Side-chain replacements in a nanobody directed at cytochrome c1

The target is the cytochrome c1 subunit of ubiquinol–cytochrome c reductase from Acidithiobacillus. The site is formed mainly by helices and loops, and mixes aromatic, aliphatic and proline side chains with polar and charged groups.

Target sequence: MKKYVVWAGMALGLFAGSASGAFADDGPQLLTPHYTYNAKTIISGARLFATNCMACHSIKFMRYEFLTHDLGMSRADVQKQVMLPTGSAFKDNMISAMPTQMAHKWFGLPPPDLSQMVRYKGQDWIYTYLLSFYQDPKRPSGWNNHVFPNVAMPDVLAPYGGIVNEQGKLLRAGDESPQKFKEQVTDIVAFLRFVSDPSVVQRHDDGPWVLGLLAFFTIAAYFLKKEYWKGVK

Starting nanobody: QLQLVESGGGLVQPGGSLRLSCEASGSKYRPRWMAWYRQAPGKQRELVAWIFFGTMIAYADSVKGRFTISRDNAKNTVYLQMNSLRPEDTAIYYCAARGPRIDDFRFHWGKGTPVTVSS

Structure prediction before any mutation:
Amino acid sequence: MKKYVVWAGMALGLFAGSASGAFADDGPQLLTPHYTYNAKTIISGARLFATNCMACHSIKFMRYEFLTHDLGMSRADVQKQVMLPTGSAFKDNMISAMPTQMAHKWFGLPPPDLSQMVRYKGQDWIYTYLLSFYQDPKRPSGWNNHVFPNVAMPDVLAPYGGIVNEQGKLLRAGDESPQKFKEQVTDIVAFLRFVSDPSVVQRHDDGPWVLGLLAFFTIAAYFLKKEYWKGVK
Amino acid sequence: QLQLVESGGGLVQPGGSLRLSCEASGSKYRPRWMAWYRQAPGKQRELVAWIFFGTMIAYADSVKGRFTISRDNAKNTVYLQMNSLRPEDTAIYYCAARGPRIDDFRFHWGKGTPVTVSS
Repeated sequence: MKKYVVWAGMALGLFAGSASGAFADDGPQLLTPHYTYNAKTIISGARLFATNCMACHSIKFMRYEFLTHDLGMSRADVQKQVMLPTGSAFKDNMISAMPTQMAHKWFGLPPPDLSQMVRYKGQDWIYTYLLSFYQDPKRPSGWNNHVFPNVAMPDVLAPYGGIVNEQGKLLRAGDESPQKFKEQVTDIVAFLRFVSDPSVVQRHDDGPWVLGLLAFFTIAAYFLKKEYWKGVK
Repeated sequence: QLQLVESGGGLVQPGGSLRLSCEASGSKYRPRWMAWYRQAPGKQRELVAWIFFGTMIAYADSVKGRFTISRDNAKNTVYLQMNSLRPEDTAIYYCAARGPRIDDFRFHWGKGTPVTVSS
């Protein structure tokens, strides 16, 4: 497969000089999740996140009540399917079940808050990361990741998605079909995207103008990012 | 259909010990979240100990050093060894589990086993 063929056709702009030849990016190839961004998908992601991720990860800028107010999930369903059984109130932020002291002891670092993770890494990175775990007995956790080498996080989704070795050989099949598992990971990504967009609730009469400005600044920032690729720091 | 059955509760004197058991049945999948909770009369149900992903164990501060959670995968059973019991440990102790399947989002609860610590 020629992954770089489009490169030559698009590279009409100035190269950053011969020093940037050392920047040939051999980083992991990222997959793109495909989904409809709607309340149904996001609510599915919220349930999956609460069940599989909140043991260790907070999303401290998200409150349980926003699942009702912004997405229409009933308060009863939020309480049964997303909230922890004790120590949480409907107006609380979504705080992990793991005490901070224990997180530091087990991982050396507390698991990061995921409120802004889509902004930091993008959807493709998170999607690919969750699909790129492999068994590595040399790691303290027993796990490694092609997208984030030597990660401290274990593959908590392994019972569903299966276990592979570093070469991608299936060692144990998961409980979900591969297609279904990828859909579930996509739903988690959709939820994390929703969490990172704090302005959704405030869209109203000015919505079209805000979208227009965001599109303009996004395009401008994209071209500015290409200029900053020269490693200004 | 996941079912949780607690056993091993009873009356014990202060300083004594009890071992609670929680047997999980009715599902071919092993729950990944298993926990002990307790509820004293007039108080909120509180987390006592939990085990996640087979290797991560945590305790409430009030029981750390005195209680030990362990797991027998062959019997699909989680234990709570309670030592140096105090009157404030008096409660109904509940076993809880979550996530035998990825799409089973609700906590499953046992009926509870009463523990009374008094002379």

All structures and effects are computed rather than measured, each effect coming from a comparison of modelled interfaces. Numbering is sequential along each chain, and residues belong to the nanobody unless assigned to the target.

In the starting design, which is the first lead, CDR1 and CDR2 lay aromatic rings on target Ala55, Met98 and Val156. CDR3 reaches target Leu48, Gln81 and Tyr160, while framework Tyr37 and Trp109 rest on target Pro85.

The first candidate, with tryptophan in place of Phe53, lysine in place of Arg98 and proline in place of Ile102, is predicted to impair binding. Trp53 trades target Pro154 for target Trp143 and Pro159. Lys98 keeps the hydrogen bond to the target backbone at Gln81 but loses that at Ala50, and Pro102 gives up packing against target Leu48 and Tyr160. Any of these changes could contribute.

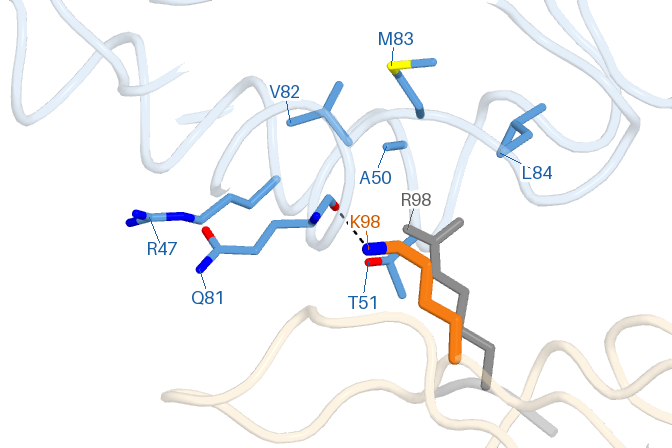
Lysine (orange) in place of Arg98 (gray), with target Ala50, Thr51 and Gln81 in blue. Each close-up shows one of several predicted models, with close polar atoms joined by dashes; the discussion ignores those that don't recur across predictions.

Tryptophan in place of Ala58, alanine in place of Asp104 and aspartate in place of Phe105 bring a large predicted loss. The complex cannot be modelled reliably. Phe105 normally lies against target Arg47, Leu48 and Gln81, and a small carboxylate probably cannot reproduce that packing.

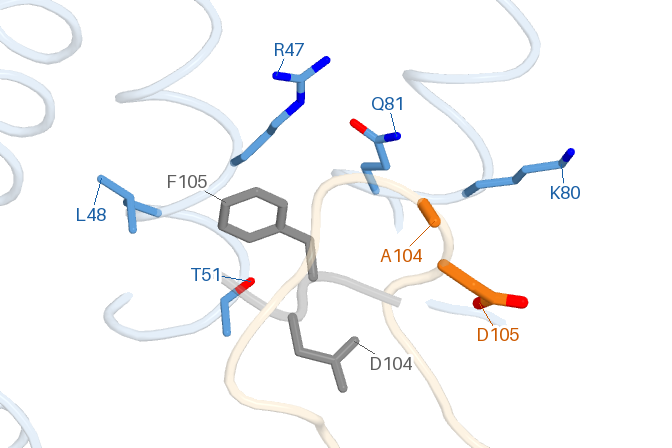
Aspartate in place of Phe105 and alanine in place of Asp104, overlaid on the earlier pose near target Arg47, Leu48 and Gln81.

Asparagine in place of Arg32, serine in place of Arg101 and glycine in place of Arg106 are predicted to improve binding. Arg32's hydrogen bonds to target Asn52, Val156 and Tyr160 disappear, as does Arg101's salt bridge to target Glu176, while position 106 stays peripheral. However, Tyr29 now hydrogen-bonds to target Glu176, the Ile57 backbone bonds to target Trp106, and Pro100 meets target Tyr160. Shedding long, charged side chains may let the loops settle differently. This candidate becomes the current lead.

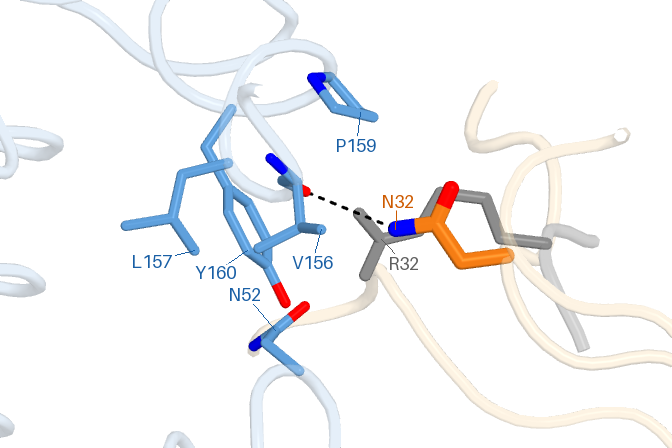
Asparagine in place of Arg32, near target Asn52, Val156 and Tyr160.

Leucine in place of Gly99, isoleucine in place of Phe105 and tryptophan in place of Gly106 are expected to reduce affinity sharply. No dependable pose emerges, perhaps because CDR3 loses its ring against target Arg47 and Leu48 while gaining bulk at two flexible positions.

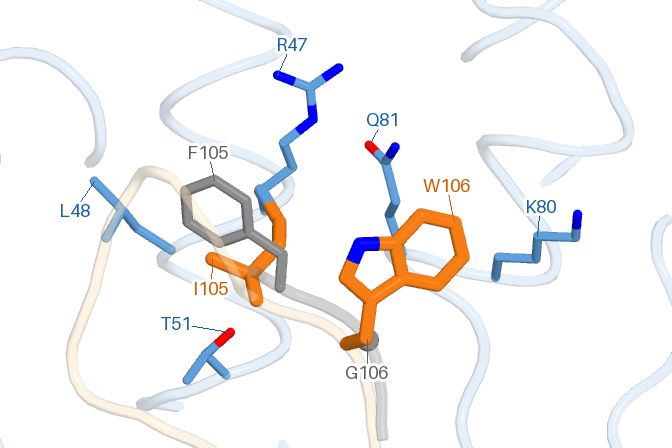
Isoleucine in place of Phe105 and tryptophan in place of Gly106, near target Leu48, Lys80 and Gln81.

A candidate with valine in place of Thr55, arginine in place of Ser101 and glycine in place of Phe105 is predicted to be strongly deleterious. Its placement is uncertain. Thr55 and Ser101 only graze the target in the lead, so removal of the Phe105 ring is a plausible cause.

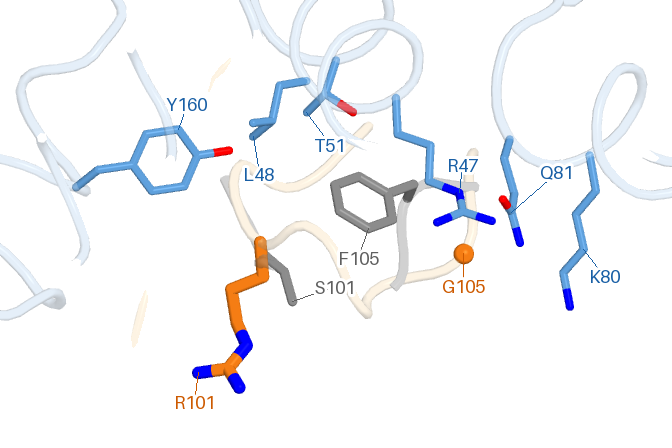
Glycine in place of Phe105 and arginine in place of Ser101, near target Arg47, Leu48 and Tyr160.

A large predicted loss follows from tryptophan in place of Phe53, valine in place of Ala58 and arginine in place of Ser101. Phe53 spans target Pro154, Asp155, Val156 and Pro159, whereas the larger indole retains only the valine, suggesting a poorer fit. Val58 still meets target Pro99. Arg101 does not recover its salt bridge, and the hydrogen bonds from Tyr29 and Ile57 vanish.

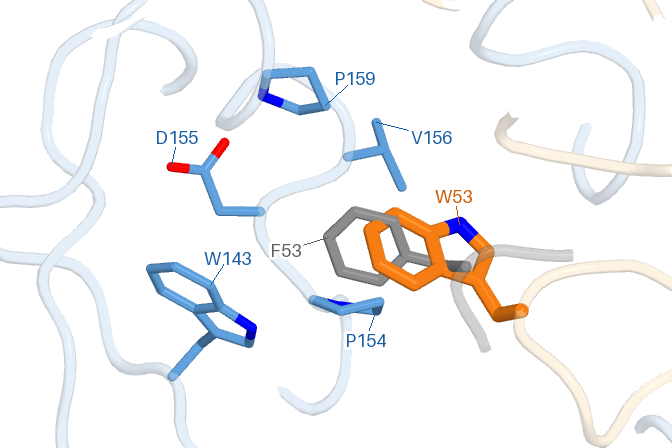
Tryptophan in place of Phe53, near target Pro154, Val156 and Pro159.

Tryptophan in place of Met56, leucine in place of Ile57 and leucine in place of Phe105 are predicted to impair binding severely. Without a reliable pose, the reasons are conjectural: an indole may crowd the space Met56 occupies beside target Met98, Trp106 and Phe107, and Leu105 lacks a flat aromatic face.

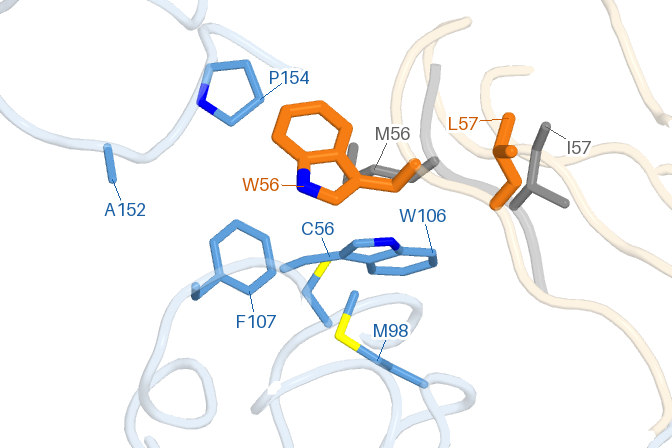
Tryptophan in place of Met56 and leucine in place of Ile57, near target Met98, Trp106 and Phe107.

With histidine in place of Lys28, tryptophan in place of Ala58 and valine in place of Pro100, affinity is expected to fall steeply. His28 gains packing on target Asp175, and the Val100 backbone bonds to target Tyr160. Yet Trp33, Trp50 and Phe53 lose target Ala55, Met98 and Pro159, respectively, which suggests that this aromatic packing outweighs the additions.

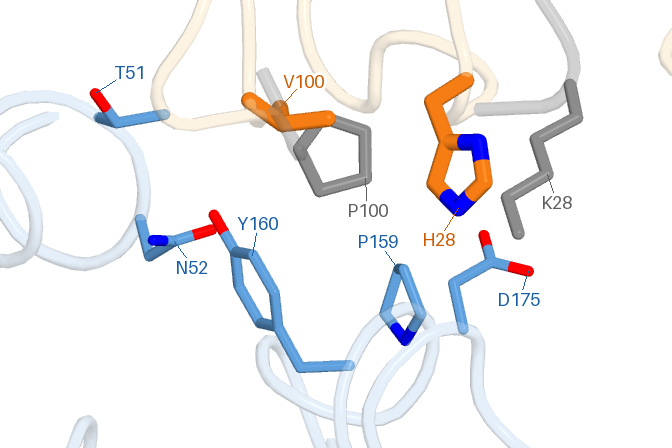
Valine in place of Pro100 and histidine in place of Lys28, near target Thr51, Tyr160 and Asp175.

Arginine in place of Tyr29, threonine in place of Phe52 and arginine in place of Phe105 are predicted to be highly deleterious. The nanobody finds no well-defined position. All three replacements remove an interface ring, including the one covering target Ala55 and Val156, and Arg105 may be repelled by target Arg47.

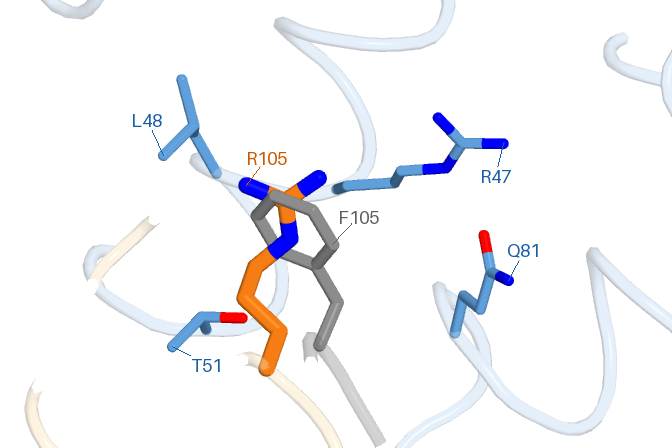
Arginine in place of Phe105, near target Arg47, Leu48 and Gln81.

Aspartate in place of Tyr29, tryptophan in place of Phe53 and serine in place of Ala58 give a large predicted loss. The pose is unresolved, but Asp29 would put a negative charge where tyrosine engages target Asp175 and Glu176, and Trp53 may again fit poorly.

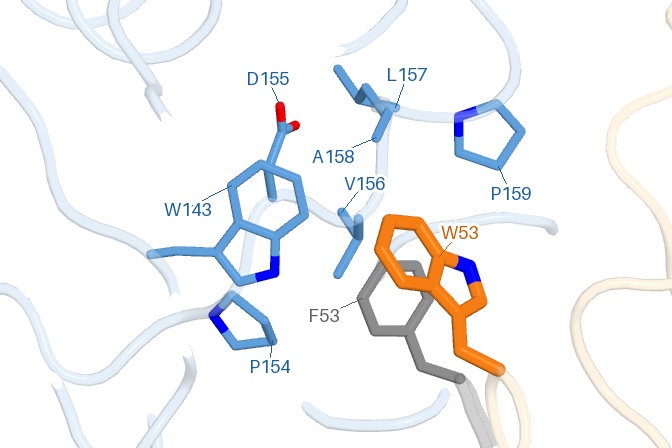
Tryptophan in place of Phe53, beside target Trp143 and Pro154 to Pro159.

Leucine in place of Met56, leucine in place of Gly99 and alanine in place of Pro100 are predicted to be neutral. Leu56 keeps target Trp106 and Phe107 but releases target Met98, and Ala100 shifts from target Tyr160 to the adjacent proline. New hydrogen bonds, from Asn32 to target Thr51 and from the Ser101 backbone to target Tyr160, may offset Tyr29's lost hold on target Asp175 and Glu176. The lead is unchanged.

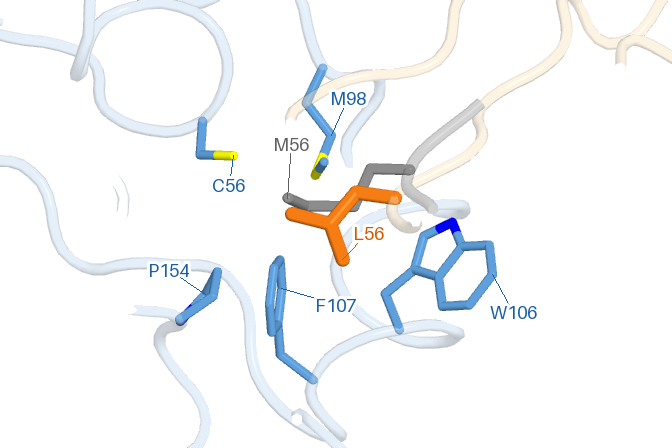
Leucine in place of Met56, near target Met98, Trp106 and Phe107.

Leucine in place of Trp33, tryptophan in place of Phe53 and leucine in place of Gly99 are expected to reduce affinity greatly. No trustworthy complex is obtained. Since the preceding candidate tolerates Leu99, likelier causes are Trp53 and the loss of Trp33's broad contact with target Ala55, Leu84 and Ala97.

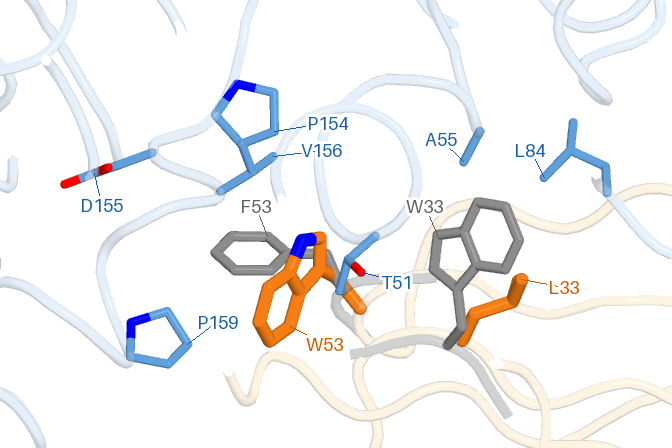
Tryptophan in place of Phe53 and leucine in place of Trp33, near target Ala55, Leu84 and Val156.

For tyrosine in place of Lys28, tyrosine in place of Arg30 and tryptophan in place of Ile57, the predicted loss is large. The pose is uncertain, and the lead's contacts offer little explanation: Lys28 is marginal, Arg30 sits near the like charge of target Arg172, and Ile57 bonds through its backbone.

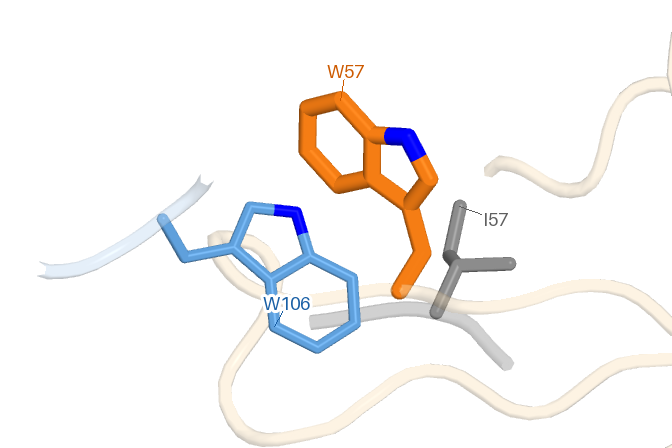
Tryptophan in place of Ile57, beside target Trp106.

Aspartate in place of Lys28, glycine in place of Arg30 and isoleucine in place of Phe105 are predicted to impair binding greatly. Gly30 removes one like-charge pairing, but Asp28 creates another with target Asp175. Ile105 retains target Gln81 while losing target Arg47 and Leu48. Tyr29 finds new partners but forfeits its hydrogen bond to target Glu176.

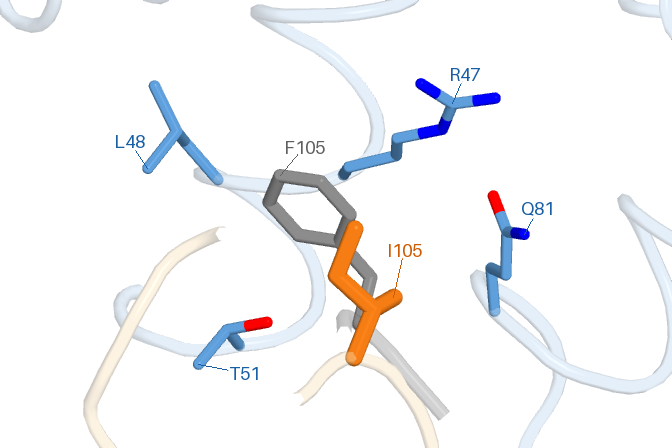
Isoleucine in place of Phe105, near target Arg47, Leu48 and Gln81.

Leucine in place of Met56, alanine in place of Pro100 and proline in place of Ile102 are predicted to be beneficial, and are carried forward. Leu56 lies against target Trp106 and Phe107, the Ala100 backbone hydrogen-bonds to target Tyr160, and Pro102, like the isoleucine before it, only brushes the target. Tyr29 and Phe52 gain packing on target Tyr160 and Asn52, respectively, and Asp104 bonds to target Gln81. The neutral candidate shares Leu56 and Ala100, so the advantage appears to come from adding Pro102, which may stiffen CDR3, from keeping Gly99, or from both.

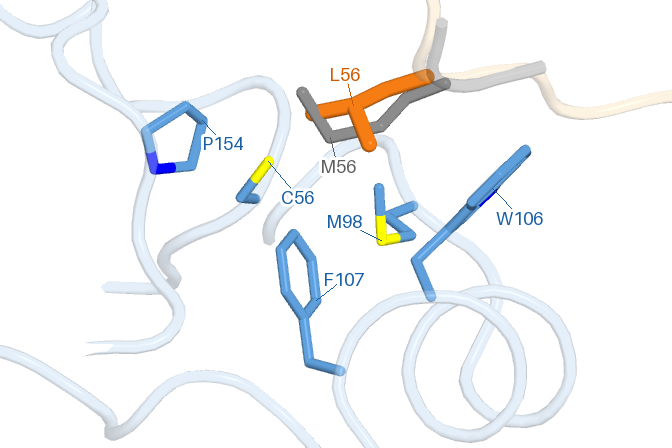
Leucine in place of Met56, with target Trp106, Phe107 and Pro154.

This last candidate is the best overall, with a confidently modelled interface and a large predicted gain over the start. It carries Asn32, Leu56, Ala100, Ser101, Pro102 and Gly106.

Final nanobody: QLQLVESGGGLVQPGGSLRLSCEASGSKYRPNWMAWYRQAPGKQRELVAWIFFGTLIAYADSVKGRFTISRDNAKNTVYLQMNSLRPEDTAIYYCAARGASPDDFGFHWGKGTPVTVSS

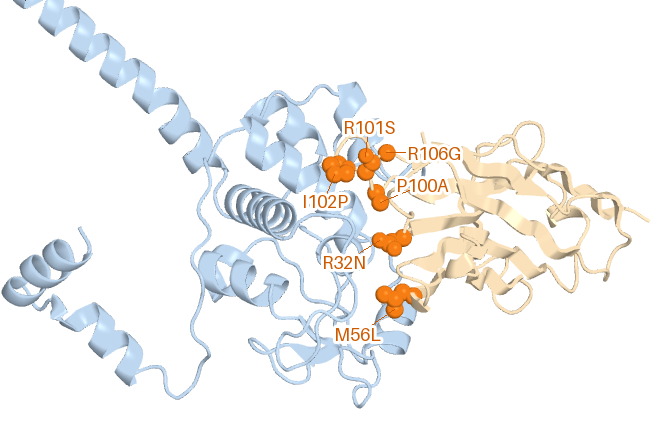
The final complex, with the target pale blue, the nanobody pale orange and the replaced side chains as orange spheres.

The predictions favor a largely aromatic interface, although no replacement is tested alone. Phenylalanine is preferred at 105, against target Arg47 and Leu48, and at 53, along target Pro154 to Pro159; every candidate altering either shows a predicted loss. Trp33, Trp50 and Phe52 cover the nonpolar surface around target Ala55, Met98 and Val156, while Tyr37, Phe107 and Trp109 gather on target Pro85. Polar anchoring comes from Tyr29 at target Glu176, Arg98 at the target backbone, and the backbones of Ile57 and Ala100.

Around this core, the models favor a medium aliphatic side chain at 56 and, as a set, smaller uncharged residues instead of arginine at 32, 101 and 106. They disfavor combinations that remove interface rings, put tryptophan at 53 or at 56 to 58, or place aspartate at 28 or 29 beside the target's acidic Asp175 and Glu176.